# Design review: a minibinder against D,D-heptose 1,7-bisphosphate phosphatase

The starting design was a 72-residue minibinder that laid helices 1 and 3 across a patch of helices and loops on its target, an FCB group D,D-heptose 1,7-bisphosphate phosphatase.

Target sequence: MNTTNLFLFEVNASWTLFLDRDGVINQRIVDGYVRNKEEFIFIDHVKEAIEICKKRFGKIIVVTNQQGIGKGLMNEEDLQQVHDFMCNGLDNAIDKVYYSPFMASENHPSRKPNGGMALRAKCDFPDIDFKKSIMVGDSYTDILFGQKLGMKTVYISETPHENIVADMYCASLYAFALTLK

Starting binder: RKELVAKIAEELLFLMESEGLDKYMKKKGDGYEFTEKGKEFLRKRSGDDEEVIEKLFKLFSEVFESYEENNQ

The two are predicted to dock like this:
């Protein structure tokens, strides 16, 4: 490993970890959405990954696009039950979960790559410093979201890069967490 | 009131992205200030609530530096 990600050495309690949900915490559903807790399947070792991250970061925030609500495939009460299940399964290590219910076609300010959810998080937690934050996601919209706000970015993919430029590339959240040890 | 600040903040950031950062904020000395367009937006959306406007200025002063660096 001859390329150094020196910012990893600077991560401490003043840093915030921003996580996508689908493809990072839980398995994506092909051509579908997680609509209930039965459809929510944790990716292997995510709980261990979160435990490691919690020791380094001062805050762990989830930011997730959930257009299934805008499409009428689930409602906000359904999503809340999914997020309660997720957070309980992670021993409540997630400080807060933010979601955008709008369809991609609306280009709503809250929907990634727009920064609305990050601004809402900073309003709730004024100590958040985006220059001391890492966005971890498995899509281009996640990386662009983090870059526009001045965060460090980690692209999650089990396969080699797909022409996505990020600060760091990992196969999984767990692989990322191991770099913090 | 916290909800109102958050809503206006996400709307302003979206406008800065679509219309240009310099339309809403500008550098002044070692810091930043809102332009006249930025001030008018905040007054309209906050209903001239000075506490809301102050919170938004603080928020964007902290965020703008990061955004400016990445808007090359």
């Amino acid at each position: 490993m001859n390329t150094t990600n020196l910012f990893l050495f600077e991560v401490n309690a003043s840093w915030t970890l921003f996580l996508d949900r689908d493809g990072v915490i839980n398995q994506r559903i092909v051509d579908g959405y997680v609509r209930n807790k039965e459809e929510f399947i944790f990716i292997d070792h995510v709980k261990e990954a979160i435990e490691i991250c919690k020791k380094r970061f001062g805050k762990i925030i989830v930011v997730t696009n959930q257009q299934g609500i805008g499409k009428g495939l689930m409602n906000e009460e359904d999503l809340q039950q999914v997020h309660d299940f997720m957070c309980n399964g992670l021993d409540n290590a997630i400080d807060k979960v933010y979601y955008s219910p709008f369809m991609a076609s609306e280009n709503h300010p809250s929907r990634k790559p727009n920064g609305g959810m990050a601004l809402r998080a900073k309003c709730d937690f004024p100590d958040i410093d985006f220059k001391k934050s890492i966005m971890v996601g498995d899509s281009y919209t996640d990386i662009l979201f983090g870059q526009k706000l001045g965060m460090k970015t980690v692209y999650i993919s089990e396969t080699p890069h797909e022409n996505i430029v990020a600060d760091m590339y990992c196969a999984s959240l767990y692989a990322f967490a191991l770099t913090l040890k | 009131r916290k909800e109102l600040v958050a809503k206006i903040a996400e709307e302003l950031l979206f406008l800065m992205e679509s219309e240009g950062l310099d339309k809403y904020m500008k550098k002044k000395g070692d810091g930043y200030e809102f332009t006249e367009k930025g001030k008018e937006f905040l007054r309209k959306r906050s209903g001239d609530d000075e506490e809301v406007i102050e919170k938004l200025f603080k928020l964007f002063s902290e965020v703008f530096e990061s955004y400016e660096e990445n808007n090359q």

Helix 1 ran from target R120 and C123, past L119 and G116, to P109 and K148. Helix 3 lay against target K122, F130, K131, K148 and L149. None of these binders was made or assayed, so all structures and outcomes are predictions.

## Round 1: F14K

Computationally, the binder carrying F14K bound far less favorably than the starting design. F14 had rested against target loop residues N107, P109 and N114, and the variant could not be placed reliably. A charged side chain was probably a poor partner for the nonpolar proline ring. The start remained the working design.

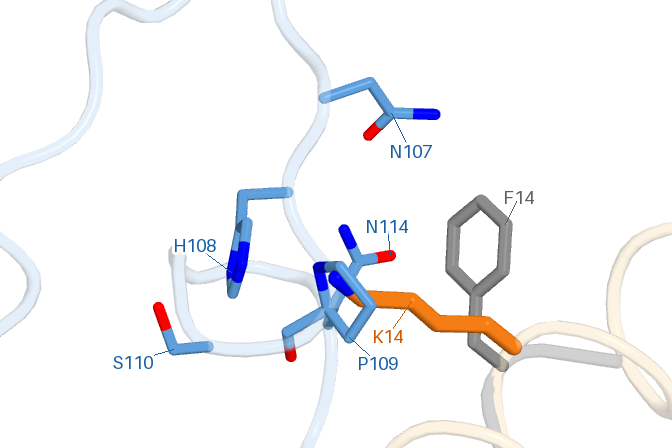
F14K overlaid on the earlier pose near target N107, P109 and N114, with the old side chain gray, the new one orange and target residues blue. Here and below, any dashes link polar atoms that lie close in one sampled model; the text goes by what most predictions agree on, which may be fewer bonds.

## Round 2: F14V

When F14V went into the binder, predicted affinity fell, and F14 was kept. Valine still met target P109 but missed N107 and N114. Binder A9, E17 and E62 also lost their packing against target L119, K148 and K122, respectively, while binder L59 picked up L119. Such scattered changes suggested a shift in how the binder sat, beyond any loss of reach.

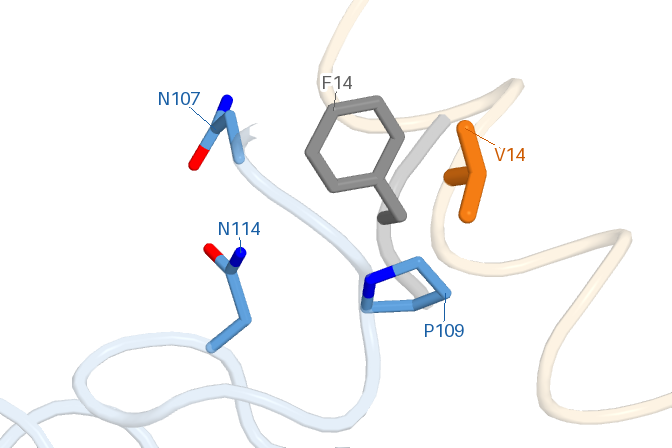
F14V beside target N107, P109 and N114.

## Round 3: E3Q/E10Y

Compared with the working design, E3Q/E10Y produced much looser predicted binding and was dropped. Binder E3 had formed a salt bridge with target R120, and E10 had lain against target P109 and G116. No dependable pose emerged. Tyrosine may have been too bulky so near the target backbone, but its effect could not be separated from the loss of charge at position 3.

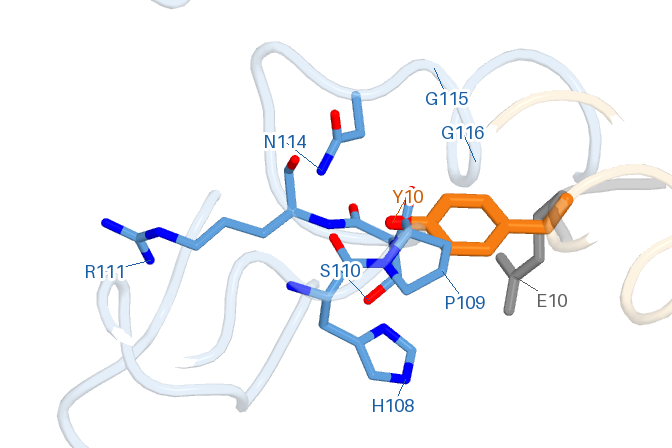
E10Y overlaid on the earlier pose near target P109, N114 and G116.

## Round 4: A6E/E10D

With A6E/E10D present, the binder's hold was predicted to loosen sharply, and the pair was discarded. Binder A6 had nestled against target R120 and C123, with E10 on target P109 and G116. The variant's placement was uncertain. Glutamate may have crowded the alanine site, or aspartate may have held its charge awkwardly near the target backbone.

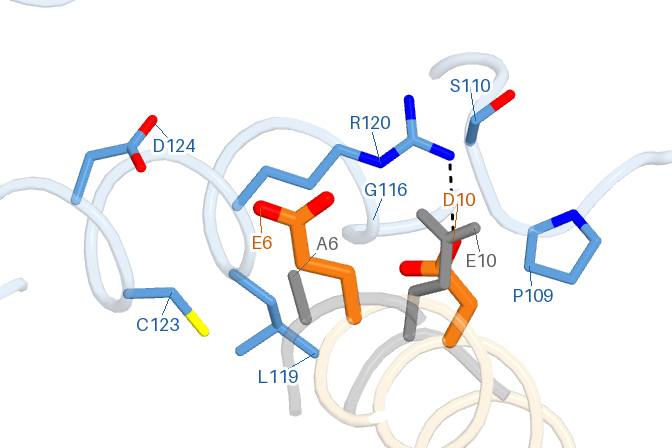
A6E/E10D with target P109, G116, R120 and C123.

## Round 5: E62S/E65K

The binder was altered by E62S/E65K, and its modelled grip weakened. The glutamates had formed salt bridges with target K122 and K131, respectively. S62 only grazed K122, and K65 found no lasting partner. Binder E69 took up a bridge to K131, apparently too little to offset the less acidic face presented to these lysines. Both glutamates stayed.

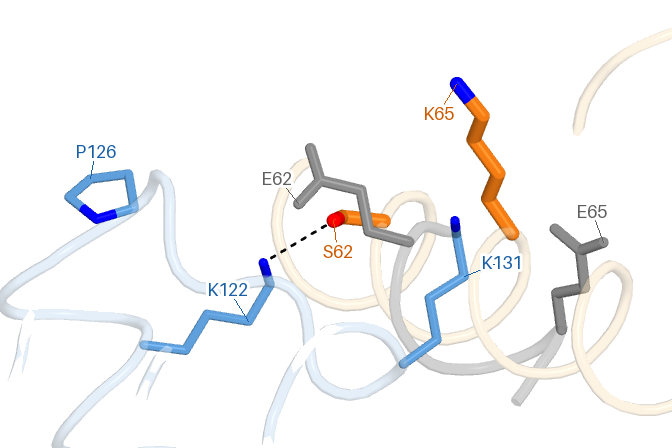
E62S/E65K with target K122, P126 and K131.

## Round 6: Y67I

In the predictions, the Y67I variant looked like a better binder, and it became the working design. Tyrosine had touched target K148 and L149, whereas isoleucine kept only L149, a natural aliphatic partner. Elsewhere, binder F60 gained contact with target L119, E69 with target K131, and N70 with target G150. The smaller side chain may have let helix 3 settle closer.

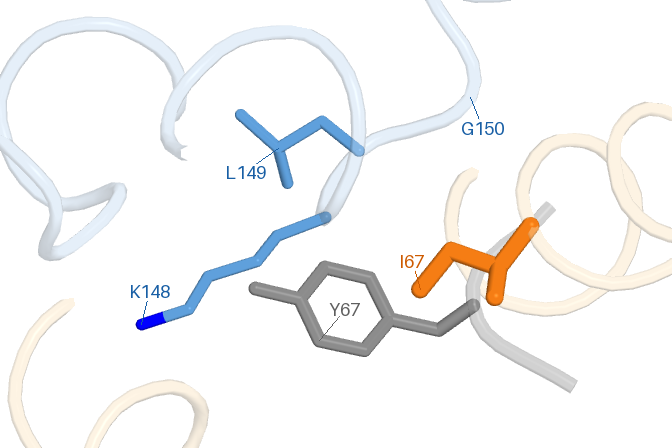
Y67I beside target K148, L149 and G150.

## Round 7: A9L/S66R

The binder carrying A9L/S66R was computed to bind far less favorably than the working design and was set aside. Binder A9 had sat against target L119, and S66 had hydrogen-bonded to the backbone of target K131. The variant had no trustworthy pose. Both substitutions put long side chains where short ones had fitted, so either could have pushed the surfaces apart.

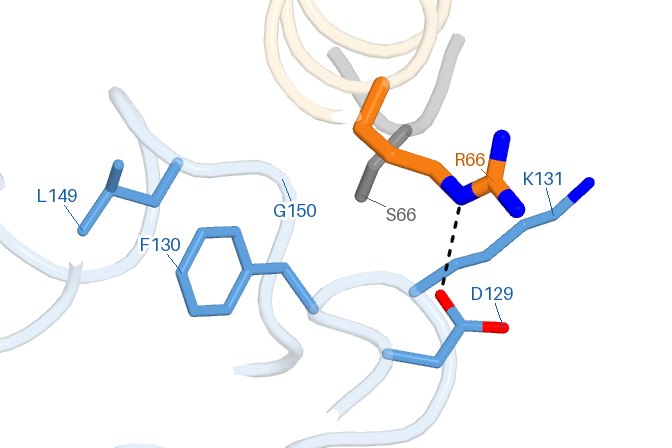
S66R near target D129, F130 and K131.

## Round 8: K2Y/V63I

Putting K2Y/V63I into the binder lowered its predicted affinity, and neither was kept. Position 2 only brushed target C123 and D124, before and after. Position 63 retained target F130 but traded K122 for L119. Binder F60 lost L119, while I67 gained target K148. The extra methyl group may have disturbed packing around L119, though V63I was never tried alone.

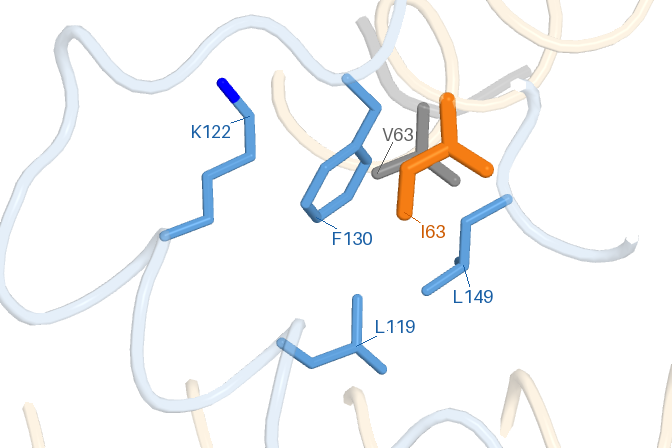
V63I among target L119, K122, F130 and L149.

## Round 9: E10S/L13F

Set against the working design, E10S/L13F produced tighter predicted binding, and both were carried forward. Binder E10 had contacted target P109 and G116 and, by this stage, formed a salt bridge with R120. Serine instead hydrogen-bonded to the G116 backbone. F13 kept leucine's contacts with target G115, L119 and L149 and added K148, although binder F60 left L119.

A short hydroxyl side chain plausibly suited the accessible backbone of a glycine, while a broad ring covered more nonpolar surface. Either or both could have supplied the gain.

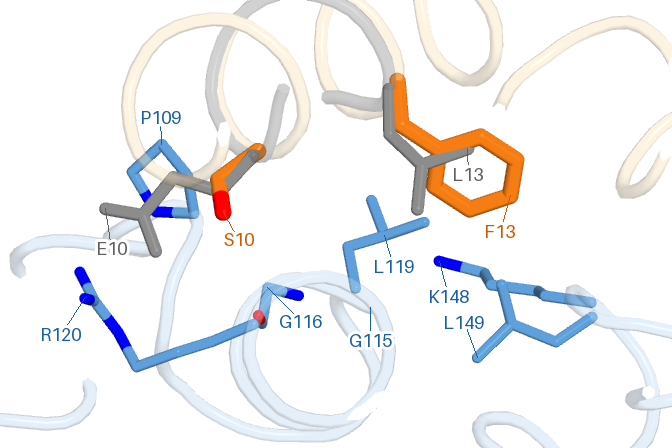
E10S/L13F with target G115, G116, L119, K148 and L149.

## Round 10: E17N/N70Y

Provided E17N/N70Y was present, the binder's hold was expected to tighten, and the pair joined the working design. Binder E17 had packed against target K148 and formed a salt bridge with it, whereas N17 hardly reached it. Y70 kept asparagine's contact with target G150 and extended to Q147. The ring's added coverage may have helped, but the visible changes did not establish which substitution mattered.

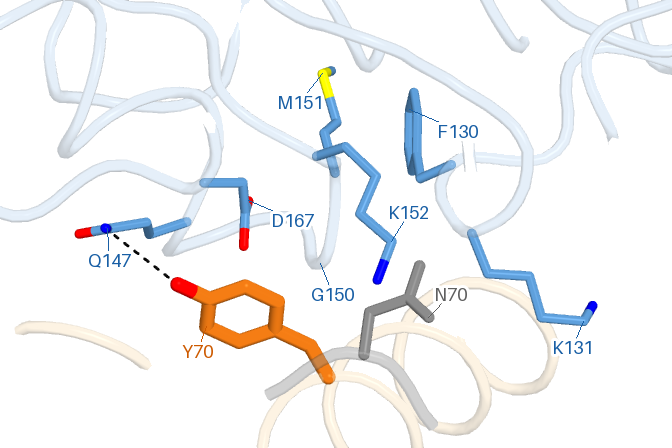
N70Y near target K131, Q147 and G150.

## Round 11: A6E/L59K

The binder received A6E/L59K, and its predicted grip became far weaker, so the working design stood. Binder A6 had contacted target R120 and C123, and L59 had leaned on target K122. No reliable arrangement was found for the variant. K59 may have been repelled by K122. A6E had now appeared in two large losses, which made it suspect without isolating it.

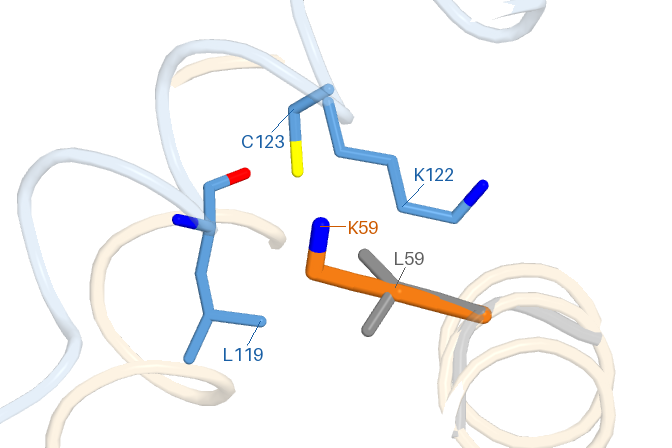
L59K overlaid on the earlier pose near target L119, K122 and C123.

## Round 12: S10Q/F14Q

Computationally, the S10Q/F14Q variant looked like a much worse binder than the working design and was dropped. Binder S10 had bonded to the backbone of target G116, and F14 had covered target N107, P109 and N114. The new contacts were unresolved. Glutamine may have fitted poorly at position 10 or been too polar for the proline facing position 14.

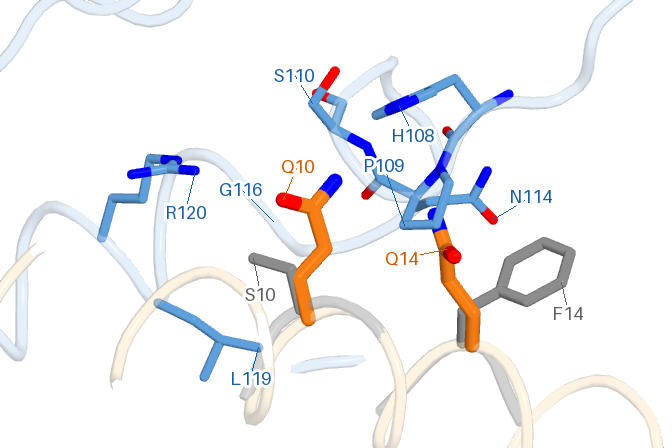
S10Q/F14Q overlaid on the earlier pose near target P109, N114 and G116.

## Round 13: A6V/Y70N

The binder carrying A6V/Y70N was predicted to bind comparably to the working design, which was retained. V6 kept target R120 and C123. N70 lost target Q147 but touched K131 and G150, hydrogen-bonding to the latter's backbone. Binder K2 gained target C123 and a salt bridge to D124, and binder L59 replaced A9 against target L119, while S10 lost its hydrogen bond. Gains and losses seemed to cancel.

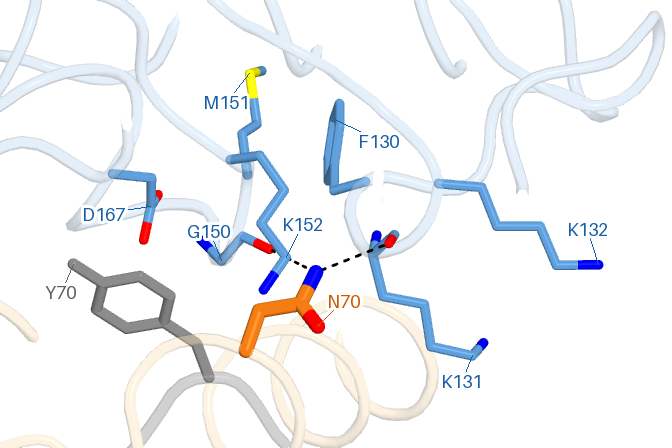
Y70N near target K131, G150 and M151.

## Round 14: A6S/F14A

When A6S/F14A was introduced, predicted affinity held about level, and the working design was unchanged. S6 preserved the contacts with target R120 and C123, while A14 reached only target P109. The salt bridge from binder E3 and the hydrogen bond from S10 also disappeared. The contacts did not explain why this was tolerated when F14V was not, though the background and accompanying substitution differed.

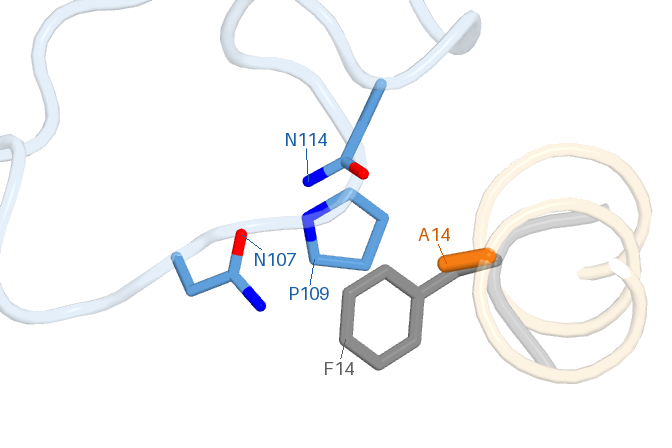
F14A beside target N107, P109 and N114.

## Round 15: F13T/L59W

Relative to the working design, F13T/L59W gave far looser computed binding and was not adopted. Binder F13 had spanned target G115, L119, K148 and L149, and L59 had met target K122. The variant could not be positioned with confidence. Small, polar threonine may have left the nonpolar patch uncovered, or tryptophan may have crowded K122.

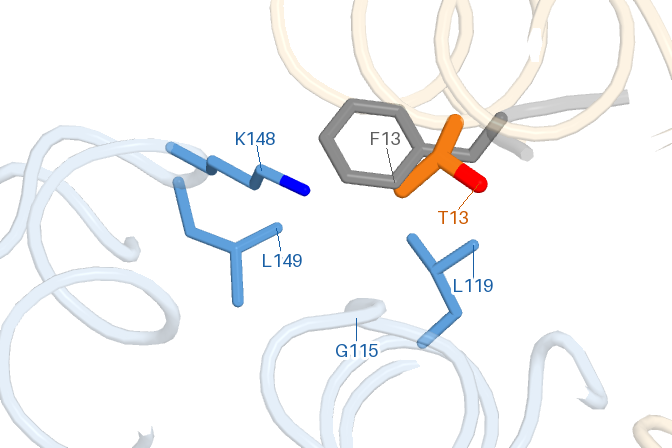
F13T with target G115, L119, K148 and L149.

## The final design

The best design came from round 10 and carried E10S/L13F/E17N/Y67I/N70Y. It was predicted to bind far better than the start, with a confidently modelled interface.

Final binder: RKELVAKIASELFFLMNSEGLDKYMKKKGDGYEFTEKGKEFLRKRSGDDEEVIEKLFKLFSEVFESIEEYNQ

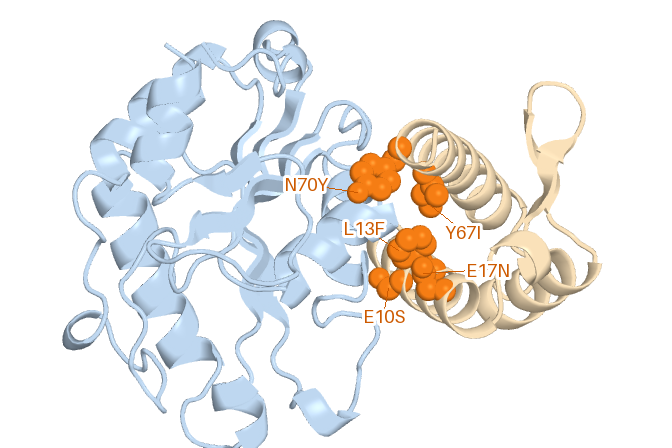
The final complex, with the target pale blue, the binder pale orange and side chains that differ from the start as orange spheres.

## What this target wants from a binder

The predictions favored a nonpolar center, with binder A9, F13, V63 and I67 covering target L119, F130 and L149. Around it they favored serines at binder positions 10 and 66, bonded to the backbone of target G116 and K131. Acidic residues suited the rim, where binder E3, E62 and E65 met target R120, K122 and K131, although the salt bridge to target K148 was dispensable.

Binder position 6 accepted small uncharged side chains, and position 70 accepted tyrosine or, alongside A6V, asparagine. Phenylalanine was the best-supported choice at position 14: lysine and valine hurt predicted binding, though alanine was tolerated with A6S.

The predictions argued against long polar side chains at binder position 14, glutamate at 6, added bulk at 9 and 66, threonine at 13, and lysine or tryptophan in place of L59. Tyrosine, aspartate and glutamine at position 10 also appeared only in large losses. Only F14K, F14V and Y67I were tried alone, so the other preferences are inferences from pairs.